# Shaping an antibody interface against a Microbacterium protein

The target is a DNA mismatch repair protein from Microbacterium, possibly a single domain of it.

Target sequence: MITMDTPELPALAWARVQVVGRGRWRVTDRSGRVLGHVHRVATDRGWRYAAERFHLASRSFRRLGEFWTPDEALECLRYQR

Starting Fv, numbered sequentially along each chain: VH: QVQLQESGGGLVQPRGSLKLSCAASGFTFSIQTMNWVRQAPGKGLEWVARIDQFSDEQATYYADSVRDRFTISRDDSQSMLYLQMNNLKTEDTGIYYCVRVPLVSDGEYWGQGTTLTVSS VL: DIQLTQSPSSLAVSAGEKVTMNCKSSQNLLNSAFGKYYLAWYRQKPGQSPKLLIYWASNRASGVPDRFTGSGSGTDFTLTISSVQAEDLAVYYCKQWMIYVTFGGGTKLEIK

Here is the predicted structure of the unmutated complex.
Amino acid sequence: MITMDTPELPALAWARVQVVGRGRWRVTDRSGRVLGHVHRVATDRGWRYAAERFHLASRSFRRLGEFWTPDEALECLRYQR
Amino acid sequence: QVQLQESGGGLVQPRGSLKLSCAASGFTFSIQTMNWVRQAPGKGLEWVARIDQFSDEQATYYADSVRDRFTISRDDSQSMLYLQMNNLKTEDTGIYYCVRVPLVSDGEYWGQGTTLTVSS
Amino acid sequence: DIQLTQSPSSLAVSAGEKVTMNCKSSQNLLNSAFGKYYLAWYRQKPGQSPKLLIYWASNRASGVPDRFTGSGSGTDFTLTISSVQAEDLAVYYCKQWMIYVTFGGGTKLEIK
């Protein structure tokens, strides 16, 4: 968990969500492992939220998809590999 | 336990205004996308409005039938969701539900509803 | 916008009978990146708020009896109740959330 100069963010039962940029959030599980990012994407129909899986072995992010709500992007990170 | 309790419904004349409230408890409100859904008497469900949490400006979305007349808002410090309804029409009559749709797999929560009647 | 058409609009059956109802979408509801269909089923008993039964087309929500089964793919989806109980008297709605949110017109189930 990164707390220096970052506002304390609400926690989910299964994860913590931290702001790491404009329209970008880091998702970590309760043990502190980085699960991935959610970031806001502008479209002609409004905002969408992209989910990215962090792969520890390669230390890289892989895009999982885009969703109409940030809640669904988080759900994707929770259940998608 | 998650609870959503709507209030503020009533009888209003056409072109009038009314503000609905929804008190939320039992979850971290400030990180949840929130919705209003309505149901006219004897009719089906109609999504009305949504307000996102992750948006810097709390992005809002509206059904075409209410755009420019209704305003969804929230007060995260008090865990309250609001729907300001202006220039009301008889077709706005119905039960209005406050709906938390944060994670489908964790369950979807609906309030008991509050009734709006728009009548001369 | 994505339109959902439910059929039949109503039906009546005896307790213990099997019921099948359909929801047809104007567009494919598969989120290909996630691999899930964004189609859900709700039950609304008289005088009550809607209750989620099925999400992702075939996943039963927590606490929902196994007599409720969701199936289908693409644009065509089915809710089946294998042995109808008296408390299943309700209107059933499908919902999509691929693009905004749309509900079907409902199927009213009556128990003879």
């Amino acid at each position: 968990m990164i707390t220096m100069d970052t506002p304390e963010l609400p926690a989910l039962a299964w994860a913590r969500v931290q702001v790491v940029g404009r329209g970008r959030w880091r998702v970590t599980d309760r043990s502190g492992r980085v699960l991935g990012h959610v970031h806001r994407v502008a479209t002609d129909r409004g905002w969408r939220y992209a989910a990215e899986r962090f792969h520890l072995a390669s230390r890289s992010f892989r895009r999982l998809g885009e969703f109409w709500t940030p809640d669904e992007a988080l759900e994707c990170l929770r259940y998608q590999r | 336990q998650v609870q959503l309790q709507e209030s503020g419904g009533g009888l209003v004349q056409p072109r009038g205004s009314l503000k609905l409230s929804c008190a939320a408890s039992g979850f971290t409100f400030s990180i949840q996308t929130m919705n209003w859904v309505r149901q006219a008497p004897g009719k089906g469900l109609e999504w009305v409005a949504r307000i996102d949490q992750f948006s810097d400006e709390q992005a809002t979305y509206y059904a075409d039938s209410v755009r420019d007349r209704f305003t969804i808002s929230r007060d995260d410090s008090q865990s309250m969701l609001y729907l300001q309804m202006n220039n009301l029409k008889t077709e706005d009559t119905g039960i209005y539900y406050c709906v938390r749709v944060p994670l489908v797999s964790d369950g979807e929560y609906w309030g008991q509803g509050t009734t709006l009647t728009v009548s001369s | 916008d994505i339109q959902l058409t439910q059929s039949p609009s109503s039906l009546a059956v005896s307790a213990g009978e099997k019921v099948t109802m359909n929801c047809k979408s104007s567009q494919n509801l598969l989120n290909s990146a996630f691999g899930k269909y964004y189609l859900a089923w709700y039950r609304q008993k008289p005088g009550q708020s809607p209750k989620l039964l099925i999400y992702w087309a075939s996943n039963r929500a927590s606490g929902v009896p196994d007599r409720f089964t969701g199936s289908g793919s693409g644009t065509d989806f089915t809710l089946t109740i294998s042995s109808v109980q008296a408390e299943d008297l309700a209107v059933y709605y499908c919902k999509q959330w691929m693009i905004y949110v749309t509900f079907g017109g409902g199927t009213k189930l009556e128990i003879k």

Every structure here, and every gain, loss or tie in binding, is a computed estimate rather than a measurement.

## The heavy-chain loops and CDR-L3

The variant combining VH D56E and VL Y100F is predicted to bind about as well as the starting design, our first incumbent. In CDR-H2, the longer glutamate trades a salt bridge with target R40 for one with R22. In CDR-L3, removing the tyrosine hydroxyl removes a hydrogen bond to the backbone of target R45. Neither original contact seems indispensable, and the incumbent stays.

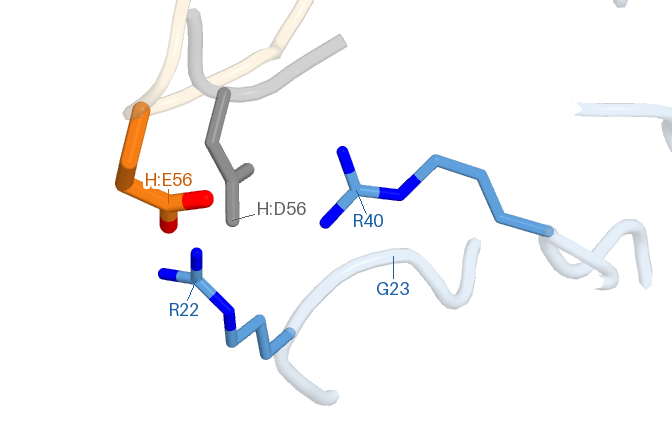
VH D56E near target R22, G23 and R40, with the old side chain gray, the new one orange and target residues blue. These views use one predicted model apiece and draw its polar contacts as dashes; the description keeps to bonds found in a majority of the models.

Introduced together, VH F54Y and VL Y100K are a predicted setback for binding. VH F54 had rested against target W25 and P70, and VL Y100 had bonded to the R45 backbone. The variant yields no reliable pose, so neither mutation can be singled out, and both are dropped.

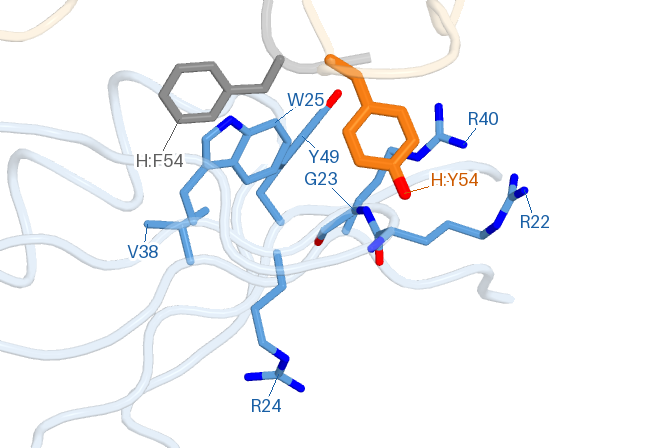
VH F54Y with target R22, W25, V38, R40 and Y49.

Against the incumbent, VH I31F with VH Q53S wins on predicted binding by a wide margin. In CDR-H1, I31 reached target P10 and L12; the larger phenylalanine also reaches L9, V17 and L74. In CDR-H2, Q53 had no stable partner, whereas serine hydrogen-bonds to target D71. Fuller hydrophobic burial and a well-placed hydroxyl could both contribute. This pair becomes the incumbent.

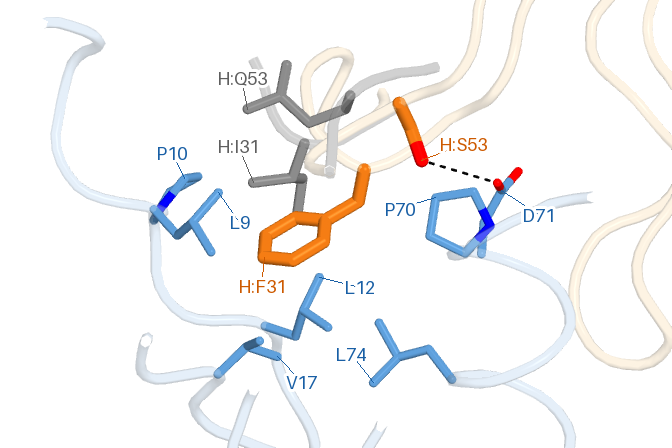
VH I31F and Q53S among target L9, P10, L12, V17, D71 and L74.

Computed for VH D56S with VL I99Q: weaker binding. In the incumbent, VH D56 lies against target W25, bonds to the G23 backbone and pairs with R40. Serine keeps none of this, although neighboring VH E57 takes over the salt bridge. VL position 99 only grazes target R45 and W68 either way. The losses around CDR-H2 may explain the result, and neither mutation is kept.

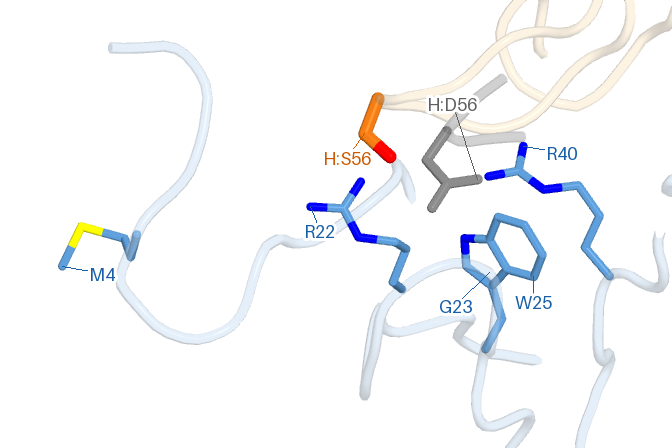
VH D56S near target R22, G23, W25 and R40.

The VH D52M variant is predicted to bind less tightly than the incumbent. Methionine extends this CDR-H2 position's contact from target P70 to W68 and T69, but VH R50 loses its hydrogen bond to the W68 backbone. Extra nonpolar contact apparently fails to pay for disturbing the polar arrangement, so D52 stays.

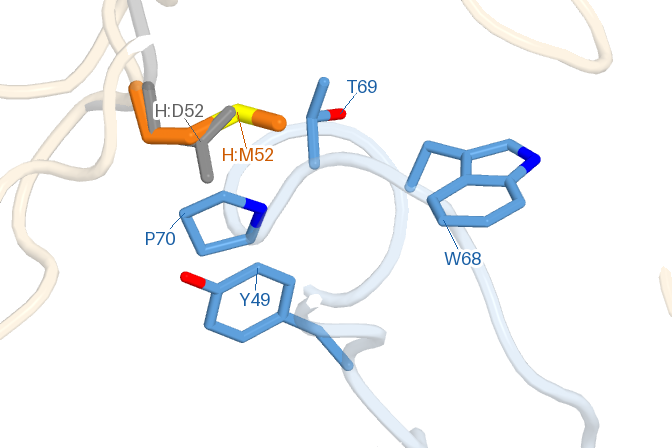
VH D52M beside target Y49, W68, T69 and P70.

Introduced together, VH D56P and VH V104G are a predicted improvement. Proline gives up the aspartate's bonds to target G23 and R40 and merely brushes V19 and W25. In CDR-H3, glycine loses the valine's contact with target Y79 and its backbone bond to E75. These losses do not explain a gain. Proline's rigidity or glycine's freedom may let the loops settle better, since VH F54 now reaches target V38 and VH D52 meets Y49. Both mutations join the incumbent.

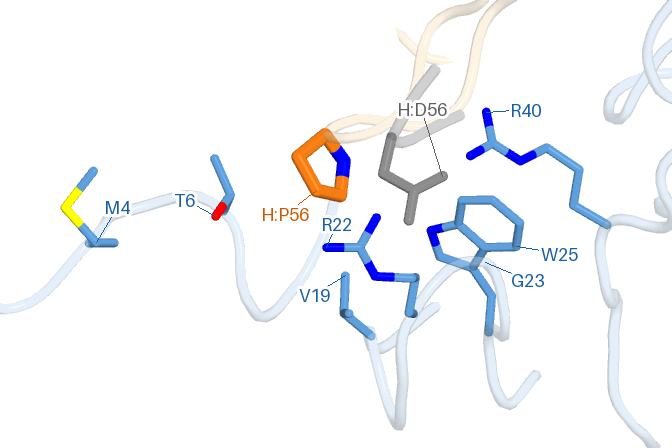
VH D56P near target V19, R22, G23, W25 and R40.

Against the new incumbent, VH F54V with VL I99L is expected to lose on binding. VH F54 fills a hydrophobic pocket formed by target L9, V17, W25, V38, P70 and L74, of which valine reaches only W25 and P70. VL leucine touches target W68 just as isoleucine did. An underfilled pocket is the likelier cause, and the pair is discarded.

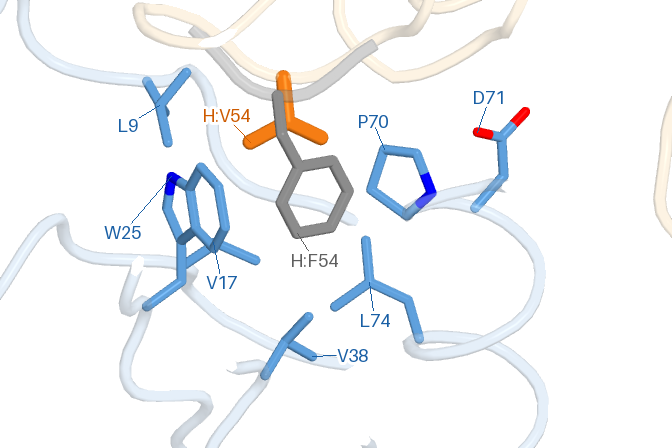
VH F54V among target L9, V17, W25, V38, P70 and L74.

## The tip of CDR-H2

Computed for VH F54D with VH S55D: much weaker binding. The incumbent has F54 in its pocket and the S55 backbone bonded to target W25; the variant cannot be placed with confidence. Burying a carboxylate among hydrophobic side chains would be costly, though the second aspartate may share the blame. Neither is retained.

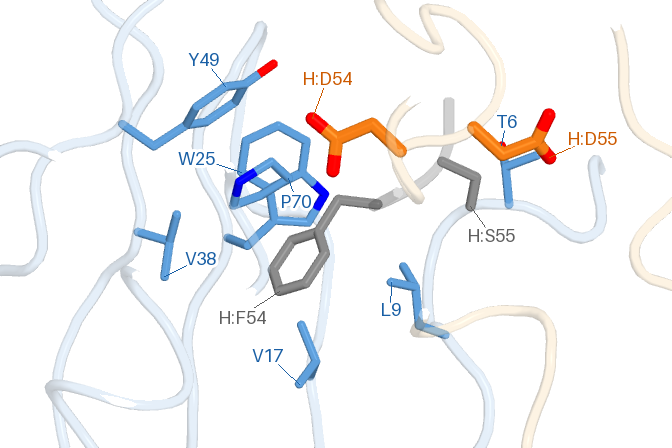
VH F54D and S55D, laid onto the earlier design's pose, near target L9, V17, W25, V38 and P70.

The VH S53F variant is predicted to bind far less tightly than the incumbent. The ring touches target P70, D71 and L74, but the hydrogen bond to D71 disappears, as do the contacts of VH T28 and S30 with target L12 and P10. Bulk here probably nudges CDR-H1 out of place, so serine stays.

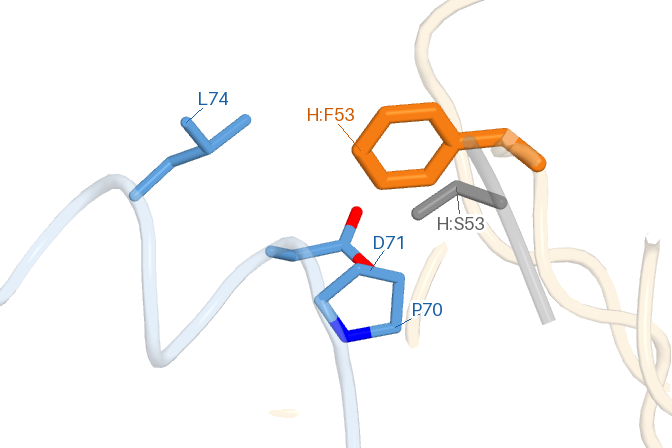
VH S53F against target P70, D71 and L74.

Introduced into the incumbent, VH S53N is a large predicted setback. Asparagine could in principle replace serine's hydrogen bond to target D71, yet no dependable pose emerges. Polarity alone seems insufficient, with the short reach of serine's hydroxyl perhaps mattering too. The mutation is set aside.

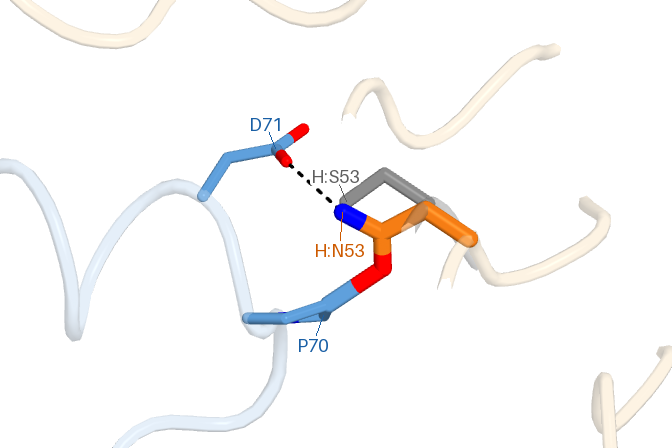
VH S53N near target P70 and D71.

## CDR-L1 and the CDR-H2 pocket

Against the incumbent, VL F34M ties on modelled binding. This CDR-L1 phenylalanine lies across target F67, E72, E75, C76 and Q80. Methionine keeps F67, E75 and C76, suggesting that a flexible hydrophobic side chain can stand in for the ring. With no advantage to changing, F34 remains.

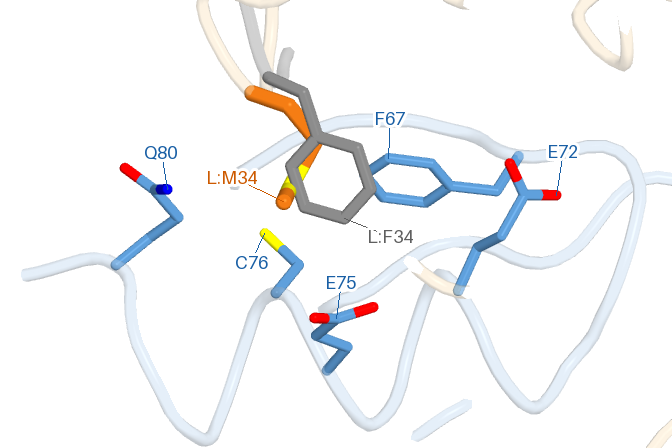
VL F34M beside target F67, E72, E75, C76 and Q80.

Computed for VH F54Y, this time alone: much weaker binding. Where phenylalanine nestled among target L9, V17, W25, V38, P70 and L74, tyrosine gives no trustworthy pose. The pocket probably offers neither room nor a partner for the hydroxyl, which would also fit the earlier variant containing this mutation. F54 stays.

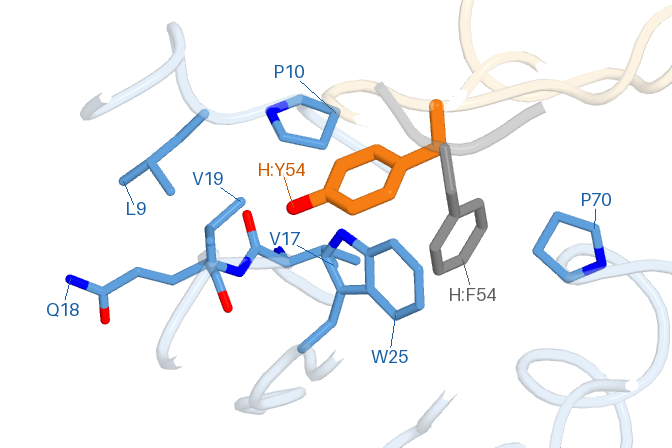
VH F54Y with target L9, P10, V17, V19, W25 and P70.

The variant pairing VH D52Q with VH S53G is predicted to bind less tightly than the incumbent. Glutamine preserves the aspartate's hydrogen bond to target Y49, but glycine cannot make serine's bond to D71. VH R50 also releases the target W68 backbone, as it did with methionine at 52, and VH F54 loses target L9 and V38. Either mutation could be responsible, and both are dropped.

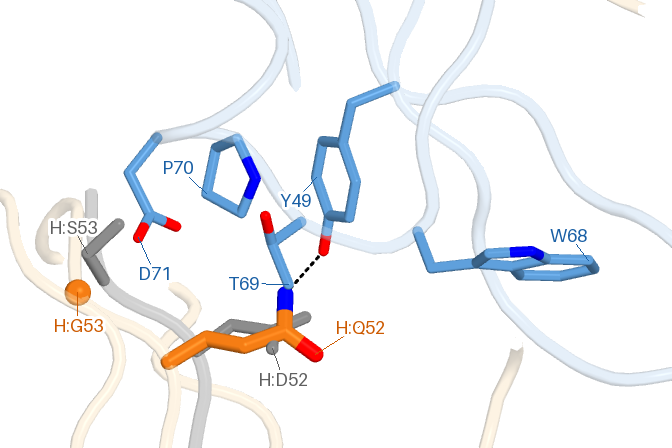
VH D52Q and S53G near target Y49, W68, T69, P70 and D71.

## Around the target's hydrophobic patch and acidic helix

Introduced together, VH F31Y and VL I99V are predicted to be neutral for binding. Tyrosine keeps the ring's contacts with target L9, P10, L12, V17 and L74 and adds a hydrogen bond to the P10 backbone. VL valine retains target W68 and adds R45. Unlike VH position 54, position 31 seems to tolerate a hydroxyl, perhaps because it finds a partner. The incumbent is unchanged.

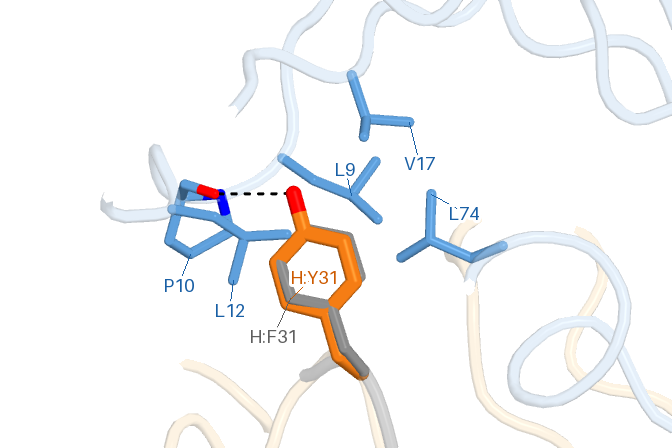
VH F31Y among target L9, P10, L12, V17 and L74.

Against the incumbent, VH L103T is expected to win on binding. This CDR-H3 leucine pressed against D71, E72 and E75 on the target's acidic helix. Threonine instead hydrogen-bonds to E75, and VH S105 now bonds to E75 through both backbone and side chain. A small polar residue plausibly suits this charged surface better, and the variant becomes the incumbent.

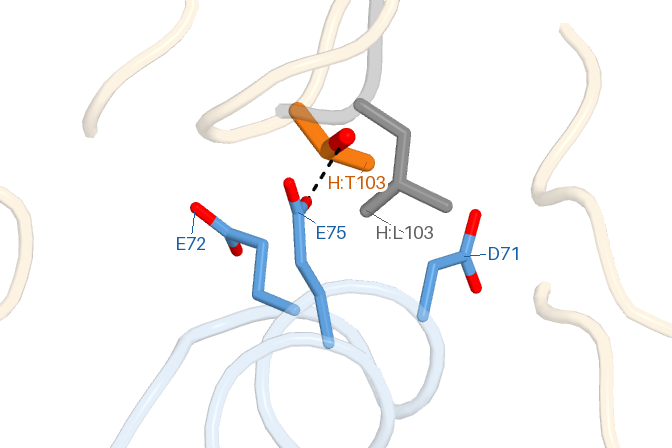
VH L103T facing target D71, E72 and E75.

Computed for VH S55I: much weaker binding. Isoleucine keeps the backbone hydrogen bond to target W25 and adds contact with L9. Further along CDR-H2, however, VH E57 loses its bond to the target G23 backbone and VH A59 leaves W47. The branched side chain may distort the loop, so serine is retained.

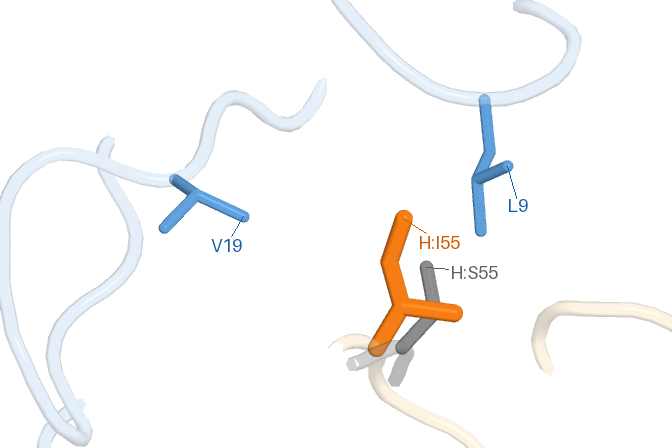
VH S55I near target L9 and V19.

## What the target wants from a binder

The best design carries VH I31F, Q53S, D56P, L103T and V104G, with VL unchanged. It has a confidently modelled interface and is predicted to bind far better than the starting design.

Final sequence: VH: QVQLQESGGGLVQPRGSLKLSCAASGFTFSFQTMNWVRQAPGKGLEWVARIDSFSPEQATYYADSVRDRFTISRDDSQSMLYLQMNNLKTEDTGIYYCVRVPTGSDGEYWGQGTTLTVSS VL: DIQLTQSPSSLAVSAGEKVTMNCKSSQNLLNSAFGKYYLAWYRQKPGQSPKLLIYWASNRASGVPDRFTGSGSGTDFTLTISSVQAEDLAVYYCKQWMIYVTFGGGTKLEIK

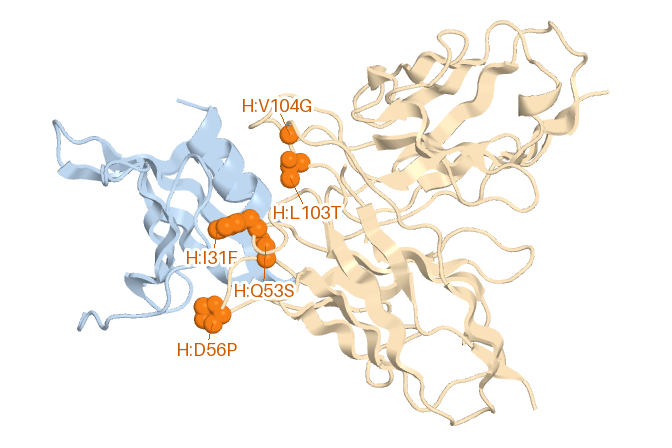
The whole final complex, with the target pale blue, the binder pale orange and side chains that differ from the start as orange spheres.

The predictions favor aromatic rings at VH 31 and 54, covering the hydrophobic surface around target L9, V17, W25 and L74. Position 31 appears to accept phenylalanine or tyrosine, while 54 prefers phenylalanine to every alternative tried. Along the acidic helix, they favor small hydrogen-bond donors: VH T33 and S53 for target D71, and VH T103 and S105 for E75.

In CDR-H2, they favor keeping VH D52 and S55, along with the bond from VH R50 to the target W68 backbone. VH P56 and G104 are supported only as a pair. VL 34 can take phenylalanine or methionine against target F67 and C76.

They argue against polar or undersized residues at VH 54, side chains larger than serine at VH 53 and 55, and longer ones at VH 52. A new hydrophobic contact seems a poor bargain when it costs the surrounding hydrogen bonds.